# Side-chain swaps in a minibinder against MinC

The target is the septum site-determining protein MinC from Bacillota.

Target sequence: MTRETVNNSSSTKPSVDSGFPIELEGLVDDNTILVQRTLRSGQSICHDGNVVVMGDVNPGAEIVAAGNIIVMGALRGVVHAGAQGDNDALVLAFRLRPTQLRIANHITRPPEEEESDPDYPEVARIKNDVVTIETFNAQMK

Starting binder sequence: DIEEEYERFLDELERRAGVKDREDARLFSLARMIVRAIFRIRRENGALSPEEEREMVRKLDLAIAFVLSDVLGEPVGGLPPRFWPQ

Predicted starting complex, target first:
């Protein structure tokens, strides 16, 4: 008689420990984690949902999210939105200067030509199979 | 309650836009997620200074306006409905 063993190795894919809580119970909707700190060099988050950062993402920090990545400050680290193949995921930041930005399977590195920091958000998303970066323009018509 | 004002605003916009496809629905869901995340921080971290609160609201308004600009067909102007002229 063969007893089916339910003791499969739980493939733990939670974020690596980096001083960030792993508990995700009580998340708002849509499996979103909320980070109210600047992510510093050497810190990383890996989450099977959306990530919202109320702070900056410094060089050497990394975020991998199955959903969207929202940074309410300067994004200068490495980010991967839509990490499980969601081409509709986006990355929003109030200064979008990532070391590397990937959405699903598309990688880009924004140019470093702009010196001034806009007061307006920027969004990276896939349009026509290309990662496109757009800046909010209050004068759009 | 300002969070409820944002939620009602988004509900009304989604209803009026007559969400036609999955992409529109995802953008409204994203806008609600940003609102809820911001106000959860506010509840959990205690009082912000008046200046910090104004900056948080300004950034929130801009993020929502940008996320929904494609669904609405034009820029929303960056202010929540409670600040728009009637």
């Amino acid at each position: 008689m063969t007893r089916e063993t339910v003791n499969n190795s739980s493939s733990t894919k939670p974020s690596v420990d980096s001083g960030f809580p792993i508990e995700l119970e009580g998340l708002v909707d849509d499996n979103t984690i909320l980070v109210q700190r600047t992510l510093r060099s050497g810190q990383s988050i890996c989450h099977d949902g959306n990530v919202v950062v109320m702070g900056d993402v410094n060089p050497g920090a990394e975020i991998v999210a199955a959903g969207n990545i929202i940074v309410m400050g300067a994004l200068r680290g490495v980010v991967h939105a839509g990490a499980q193949g969601d081409n509709d995921a986006l990355v929003l930041a109030f200064r979008l200067r990532p070391t590397q930005l990937r959405i699903a399977n598309h990688i880009t590195r924004p140019p470093e030509e702009e010196e001034s920091d806009p007061d307006y958000p920027e969004v990276a998303r896939i349009k026509n199979d290309v990662v496109t970066i757009e800046t909010f323009n209050a004068q759009m018509k | 309650d300002i969070e409820e004002e944002y939620e009602r605003f988004l509900d009304e916009l989604e209803r009026r836009a007559g969400v036609k496809d999955r992409e529109d629905a995802r953008l409204f869901s994203l806008a609600r997620m940003i609102v809820r995340a911001i106000f959860r921080i506010r509840r959990e971290n205690g009082a912000l200074s008046p200046e910090e609160e104004r900056e948080m609201v300004r950034k929130l308004d801009l993020a929502i306006a940008f996320v929904l600009s494609d669904v609405l067909g034009e820029p929303v102007g960056g202010l929540p409905p409670r600040f728009w002229p009637q």

Every structure and outcome here reflects a computed prediction of the interface, and none comes from an experiment.

## Arginine 26 to glutamine, alanine 37 to isoleucine, arginine 40 to histidine, alanine 65 to glutamate

With these four swaps, the variant is about as good a predicted binder as the starting design, which remains the running best. On the binder's second helix, Gln26 trades a salt bridge with target Asp86 for a hydrogen bond to the backbone of target Asp88. Binder positions 37 and 40 leave MinC's Leu34 for its Val52 and Leu24, respectively, while position 65 stays against its Phe136. The gains and losses may simply cancel.

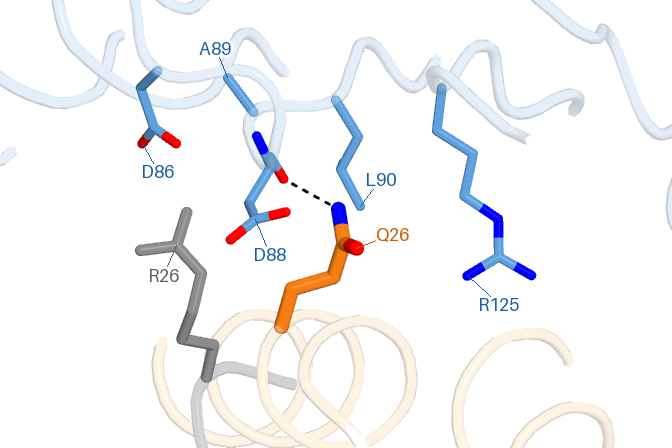
Arginine 26 to glutamine, with the old side chain gray, the new one orange, and target residues including Asp86, Asp88 and Leu90 blue. Each close-up shows one of several predicted models, with close polar atoms joined by dashes; only those that persist from model to model count as bonds in the text.

## Leucine 30 to isoleucine, leucine 48 to isoleucine, alanine 63 to methionine

This variant is a better predicted binder and becomes the running best. On the binder's third helix, Ala63 hardly reaches MinC, whereas Met63 lies against its Met72, Leu92, Ala93, Phe94 and Pro121. Filling this hydrophobic patch with a long, flexible side chain plausibly helps, although the swap is not tested alone. Binder position 30 loses contact with target Ile70, and loop position 48 still has no lasting partner.

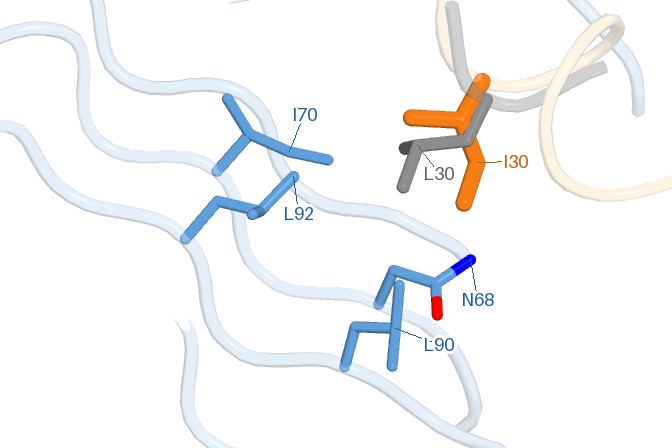
Leucine 30 to isoleucine, beside target Asn68, Ile70, Leu90 and Leu92.

## Methionine 33 to isoleucine, serine 49 to proline, methionine 56 to glutamine, lysine 59 to arginine

Together these swaps give a better predicted binder, and all four carry forward. Binder position 56, previously unengaged, now hydrogen-bonds to target Gln36 and rests on target Met54. The binder's Arg59 bonds to the backbone of target Met72, its Ile33 keeps only target Asn50, and its Pro49 makes no stable contact. The new hydrogen bonds may outweigh the lost packing, but the binder also shifts position, which blurs the cause.

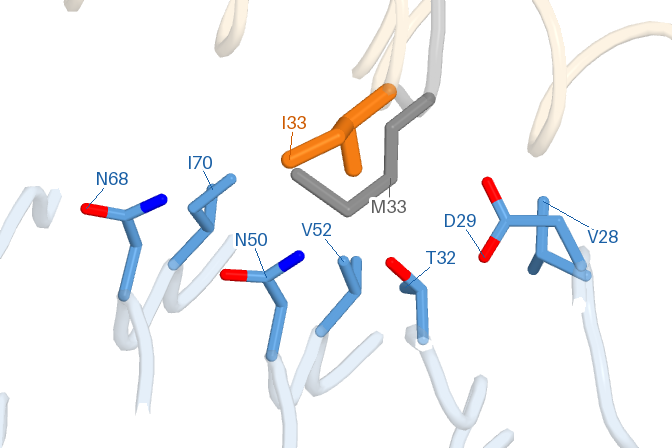
Methionine 33 to isoleucine, near target Asp29, Thr32, Asn50 and Val52.

## Arginine 26 to serine, leucine 27 to isoleucine, phenylalanine 66 to methionine

The result is a poorer predicted binder, so the running best stands. Binder Ser26 keeps the backbone hydrogen bond to target Asp88 but seems too short to reach arginine's other polar partners, target Asn68 and Asp86. Binder Met66 loses the ring's contact with target Phe136, while Ile27 keeps leucine's partners. Either loss could account for the decline.

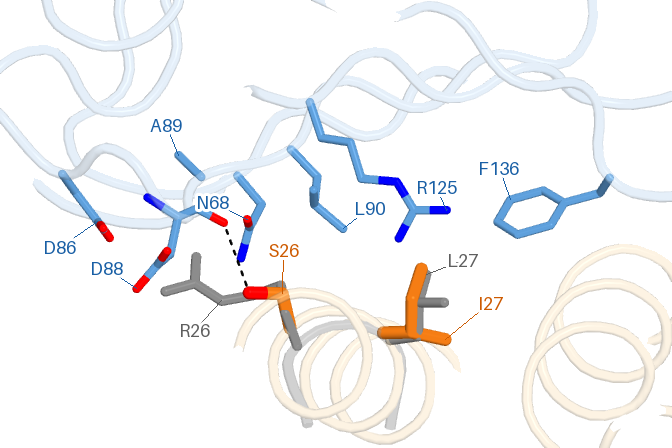
Arginine 26 to serine and leucine 27 to isoleucine, with target Asn68, Asp86, Asp88, Leu90 and Phe136.

## Arginine 26 to tyrosine, isoleucine 48 to leucine, leucine 60 to isoleucine

This combination is a far poorer predicted binder and is dropped. Binder Tyr26 still hydrogen-bonds to MinC's Asn68 but loses the bonds to its Asp86 and Asp88, and a neutral ring cannot form a salt bridge. Binder Ile60 holds target Met72 but lets go of Met54, and position 48 loses only glancing contacts. The binder also moves, suggesting a disturbance beyond any single contact.

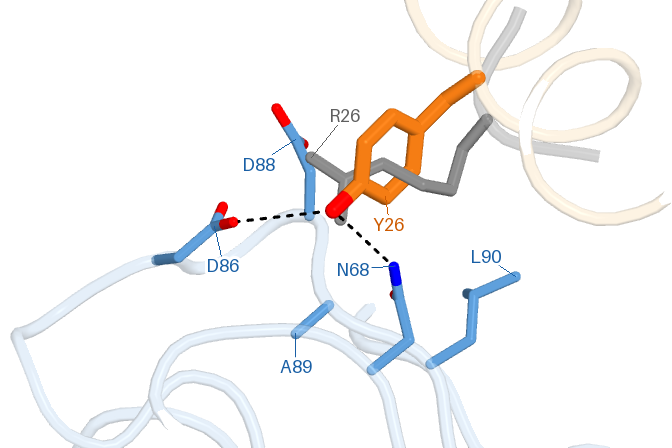
Arginine 26 to tyrosine, among target Asn68, Asp86, Asp88 and Leu90.

## Glutamine 56 to tyrosine, leucine 60 to methionine, leucine 62 to phenylalanine

These third-helix swaps make a poorer predicted binder and are not kept. Binder Tyr56 spreads over MinC's Met54, Gly55 and Met72 but gives up the hydrogen bond to its Gln36. Binder Met60 retains leucine's partners, and Phe62 adds target Tyr120 and Pro121. The extra packing may be a poor trade for the polar link.

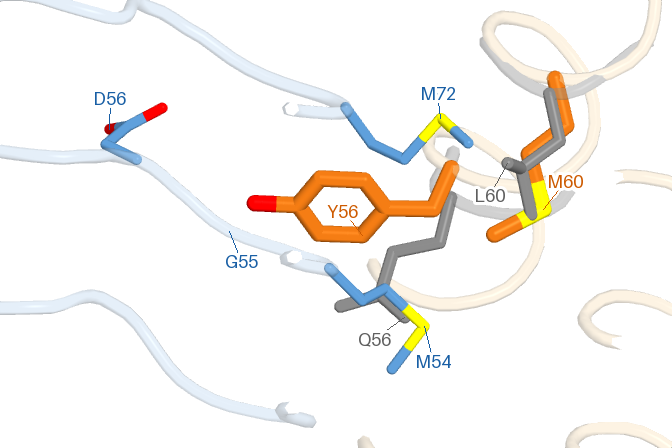
Glutamine 56 to tyrosine and leucine 60 to methionine near target Met54 and Met72, with the old binder overlaid on the new pose.

## Glutamine 56 to glutamate, leucine 60 to asparagine, phenylalanine 66 to valine, aspartate 70 to lysine

The variant is a poorer predicted binder than the running best, which stays. Binder Glu56 disengages, Asn60 only brushes target Met72, and the smaller Val66 loses target Tyr120. As the binder shifts, its Lys70 leaves target Phe136 and forms a salt bridge with target Glu134. That charge pair apparently cannot offset the contacts lost along the third helix.

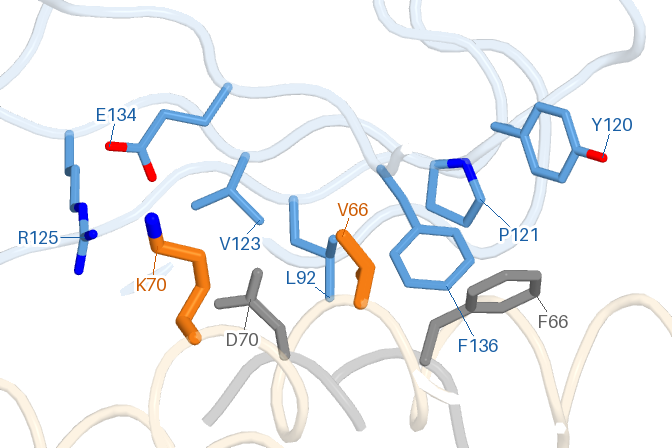
Phenylalanine 66 to valine and aspartate 70 to lysine, with target Tyr120, Pro121, Glu134 and Phe136.

## Serine 29 to glutamate, alanine 37 to threonine, glutamate 44 to glutamine

A better predicted binder results, and it takes over as the running best. Binder Thr37 settles on target Leu34, which alanine only grazes, and binder Gln44 gains a hydrogen bond to target Gln36. Between them, the binder's Arg40 picks up target Leu34 and the backbone of target Thr32. Since binder Glu29 scarcely meets MinC, a closer fit at this end of the second helix is the likelier explanation.

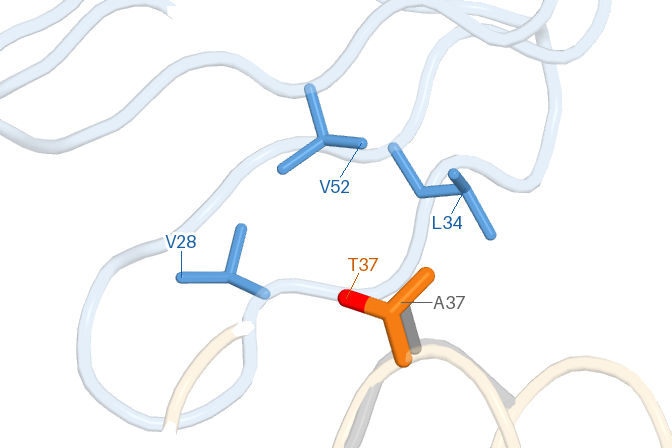
Alanine 37 to threonine, beside target Val28, Leu34 and Val52.

## Glutamate 23 to phenylalanine, glutamine 44 to leucine, arginine 59 to glutamine, glycine 78 to glutamate

As a predicted binder, this variant is about level with the running best and does not replace it. Binder Phe23 exchanges a salt bridge with MinC's Arg125 for broader packing across its Leu90, Val123 and Arg125, perhaps offsetting the hydrogen bond lost at binder position 44. Binder Gln59 keeps the backbone bond to target Met72, an interaction that needs no charge. Loop position 78 stays uninvolved.

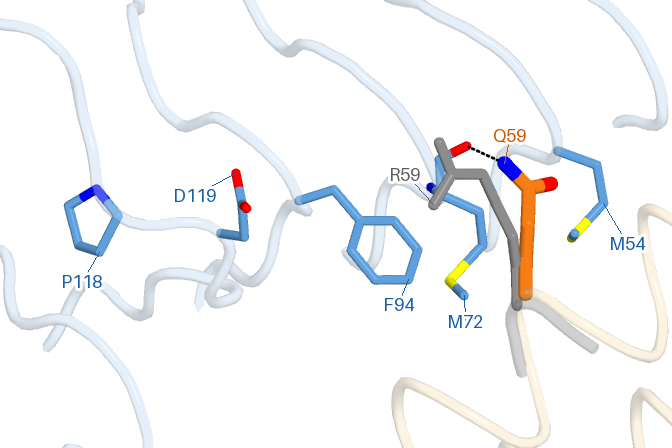
Arginine 59 to glutamine, near target Met54, Met72 and Phe94.

## Arginine 22 to glycine, glutamine 56 to methionine, aspartate 70 to proline

These swaps yield a poorer predicted binder and are set aside. Binder Gly22 loses the salt bridge with target Asp88, and binder Met56 keeps target Met54 but loses the hydrogen bond to target Gln36. Binder Pro70 still meets target Phe136, though proline may strain the helix. Any of the three could contribute.

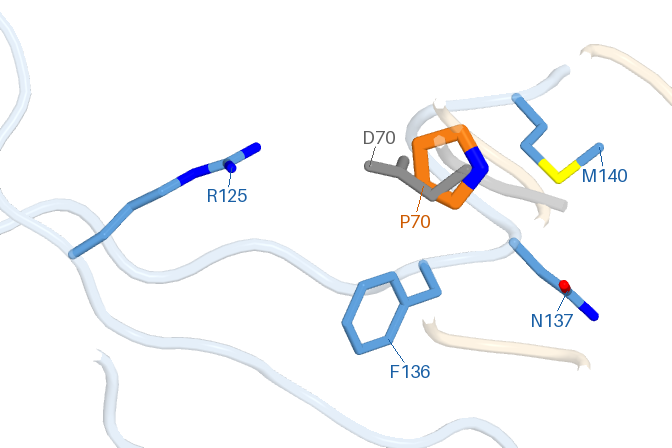
Aspartate 70 to proline, with target Arg125, Phe136, Asn137 and Met140.

## Glutamate 23 to aspartate, arginine 26 to methionine, glutamate 52 to tryptophan, leucine 60 to isoleucine

The variant is a much poorer predicted binder, and nothing carries forward. The binder's shorter Asp23 loses the salt bridge with target Arg125, while its Met26 keeps arginine's packing but none of its polar bonds. Binder Trp52 gains target Met54, and Ile60 here retains target Met54 and Met72. Removing neighbouring polar anchors is a plausible cause.

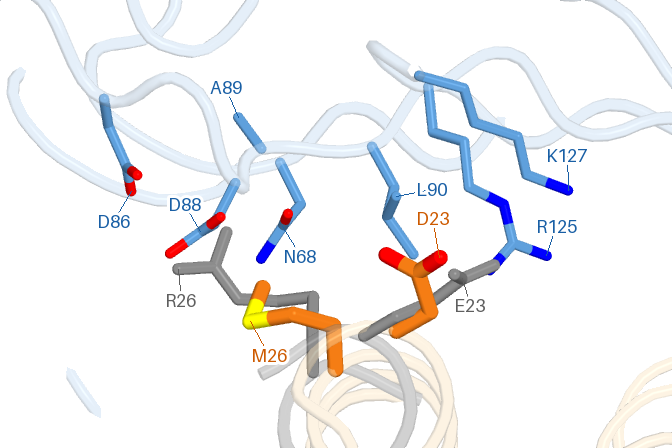
Arginine 26 to methionine and glutamate 23 to aspartate, with target Asn68, Asp86, Asp88 and Arg125.

## Arginine 26 to tryptophan, leucine 27 to isoleucine, threonine 37 to tryptophan

This set makes a far poorer predicted binder, leaving the running best in place. The variant cannot be placed reliably on MinC, so there are no new contacts to interpret. Bulky tryptophans may not fit where binder Arg26 meets an acidic target loop and binder Thr37 meets target Leu34.

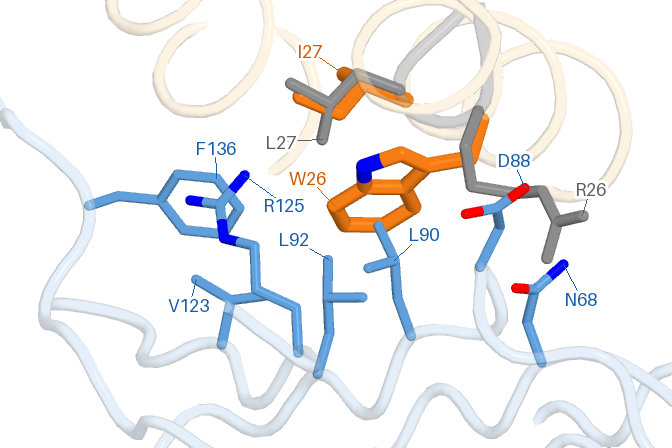
Arginine 26 to tryptophan and leucine 27 to isoleucine, overlaid on the earlier design's pose near target Asp88, Leu90 and Phe136.

## Glutamate 23 to tryptophan, arginine 26 to lysine, proline 75 to histidine

The outcome is a comparable predicted binder, and the running best is unchanged. Binder Lys26 keeps the hydrogen bonds to target Asn68 and Asp88 without the Asp86 salt bridge, which suggests that bridge is dispensable here. Binder Trp23 trades its own salt bridge for packing across target Leu90, Val123 and Arg125, much as phenylalanine does. Position 75 loses only a faint contact.

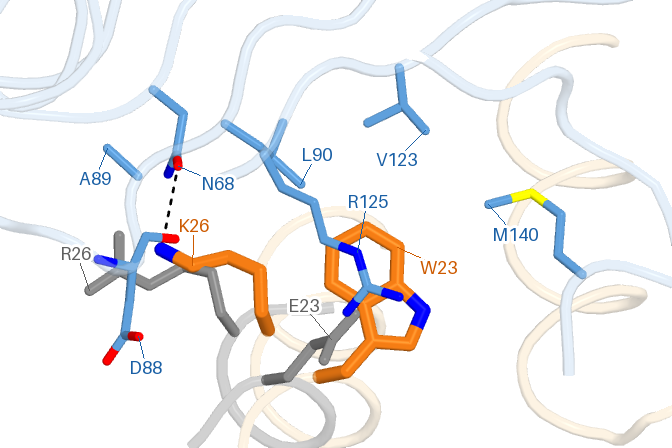
Arginine 26 to lysine and glutamate 23 to tryptophan, with target Asn68, Asp88, Leu90, Val123 and Arg125.

## Glutamate 29 to isoleucine, glutamine 56 to isoleucine, proline 75 to asparagine

A far poorer predicted binder comes from these swaps, which are discarded. Binder Ile56 still touches target Met54, but its side chain cannot hydrogen-bond to target Gln36. Positions 29 and 75 lose only marginal contacts. The binder shifts, and its Leu27 and Ile30 lose target Phe136 and Leu92, respectively. The local changes do not fully explain so large a decline.

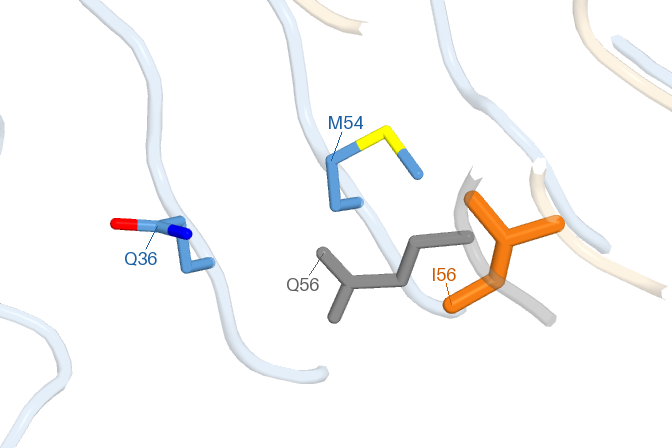
Glutamine 56 to isoleucine, beside target Gln36 and Met54.

## Leucine 60 to glutamate, methionine 63 to tyrosine, proline 75 to glutamine

Compared with the running best, this is a much poorer predicted binder and is not adopted. No dependable arrangement on MinC emerges. Binder Leu60 and Met63 normally cover a hydrophobic surface that includes target Met54, Met72, Leu92 and Phe94. A charge and a rigid ring may both suit that surface badly, though no contacts are available to confirm it.

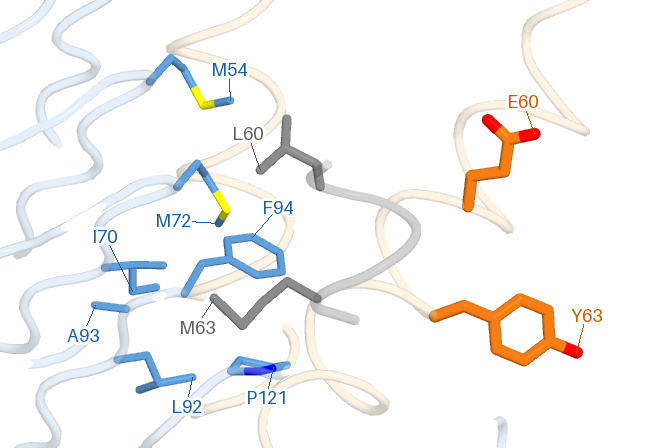
Methionine 63 to tyrosine and leucine 60 to glutamate, overlaid on the earlier design's pose near target Met54, Met72, Leu92 and Phe94.

## Arginine 40 to lysine, isoleucine 48 to tryptophan, alanine 65 to glutamate, glutamate 74 to histidine

The variant is a poorer predicted binder, so the running best holds. Binder position 40 moves its hydrogen bond from the backbone of target Thr32 to that of target Leu27, and the other three new residues make no lasting contact. Binder Gln56 also loses its bond to target Gln36, so the cost may be partly indirect.

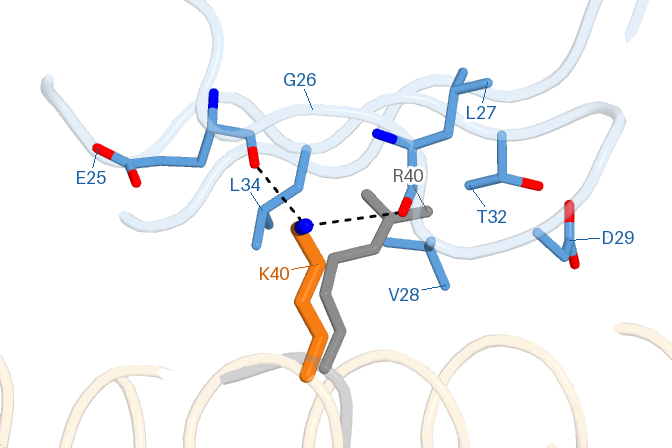
Arginine 40 to lysine, near target Leu27, Val28, Thr32 and Leu34.

## Leucine 60 to lysine, glutamate 74 to methionine, glycine 78 to serine

These swaps produce a far poorer predicted binder and are left behind. Binder Lys60 touches target Met54 and Met72 just as leucine does, while neither new loop residue engages MinC. The likely cost is a charge held against nonpolar side chains. Binder Arg40 also loses target Thr32 and Leu34, which may add to it.

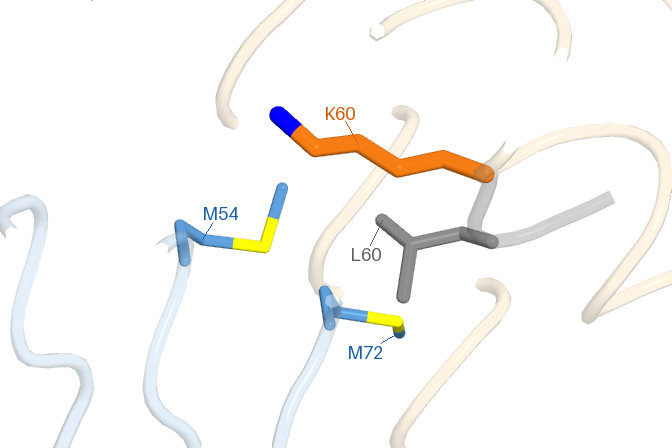
Leucine 60 to lysine, beside target Met54 and Met72.

## Isoleucine 33 to threonine, isoleucine 41 to glycine, leucine 62 to valine, methionine 63 to isoleucine

The four together give a much poorer predicted binder, and none is kept. Binder Thr33 leaves MinC's Asn50 and Ile70 for its Thr32, and binder Gly41 trades packing against target Leu34 for a backbone hydrogen bond to target Gln36. Positions 62 and 63 retain their partners. Glycine and β-branched residues such as valine and threonine tend to weaken helices, which may explain why the binder shifts and its Arg22 loses target Asp88.

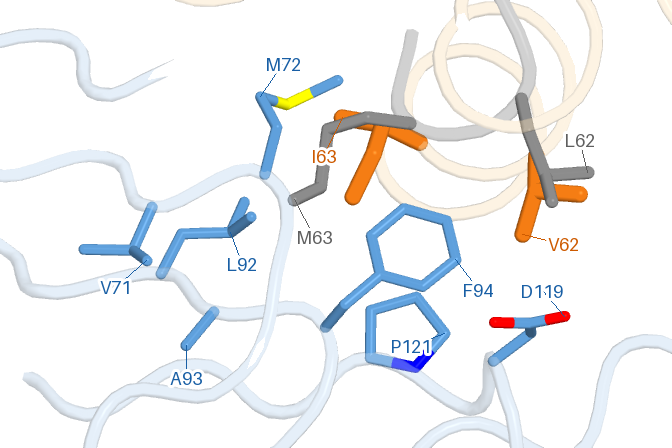
Methionine 63 to isoleucine and leucine 62 to valine, with target Met72, Leu92, Phe94 and Pro121.

## Arginine 36 to asparagine, glutamine 44 to arginine, phenylalanine 66 to tryptophan

This variant is a poorer predicted binder and does not displace the running best. Binder Asn36 replaces a salt bridge with target Asp30 by hydrogen bonds to that residue and the backbone of target Val28. Binder Arg44 keeps the bond to target Gln36, and Trp66 adds target Asn137. The lost charge pair may matter, but the contacts give no clear answer.

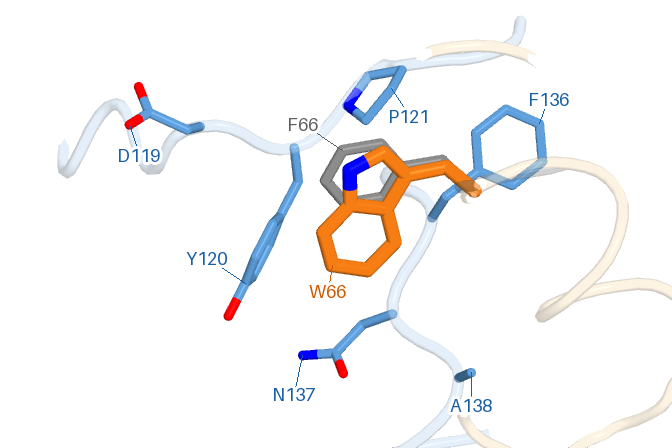
Phenylalanine 66 to tryptophan near target Tyr120, Pro121, Phe136 and Asn137, with the old binder overlaid on the new pose.

## The overall best design

The best design is the variant that introduces Glu29, Thr37 and Gln44 into the binder, on top of the inherited Ile30, Ile33, Ile48, Pro49, Gln56, Arg59 and Met63. It is a far better predicted binder than the starting design, and its interface is modelled with confidence.

Final binder sequence: DIEEEYERFLDELERRAGVKDREDARLFEIARIIVRTIFRIRRQNGAIPPEEEREQVRRLDLMIAFVLSDVLGEPVGGLPPRFWPQ

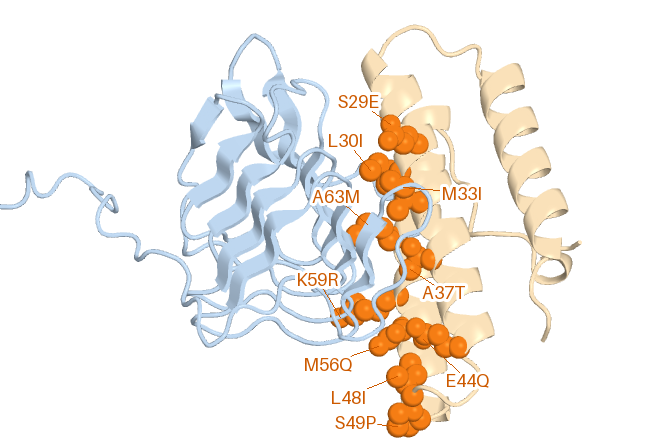
The final complex, with MinC pale blue, the binder pale orange, and side chains that differ from the start as orange spheres.

## What MinC wants from a binder

The predictions favor two helices that cover MinC's hydrophobic strands and make polar bonds around them. Because every variant combines swaps, preferences at single positions are inferences.

On the binder's third helix, they favor Leu60 against target Met54 and Met72, a flexible Met63 against target Leu92 and Phe94, and Phe66 against target Tyr120, Pro121 and Phe136. Binder Gln56 supplies a neutral amide for target Gln36. Every variant that replaces one of these four is a poorer predicted binder, even when the swap is conservative. Position 59 reaches the backbone of target Met72 with either arginine or glutamine.

On the binder's second helix, position 26 suits a long hydrogen-bond donor facing target Asp88: arginine, with lysine and glutamine apparently tolerated. Position 23 accepts glutamate or an aromatic ring against target Arg125. Binder Leu27, Ile30 and Ile33 cover the surface around target Ile70 and Leu90. Further along, binder Thr37, Arg40 and Ile41 gather on target Leu34, and binder Gln44 adds another bond to target Gln36.

The predictions argue against a charge at binder position 60, a short, nonpolar or aromatic residue at 26, and giving up the hydrogen bond at 56 for more packing. They favor side chains that match the chemistry of the surface beneath them over ones that merely touch more of it.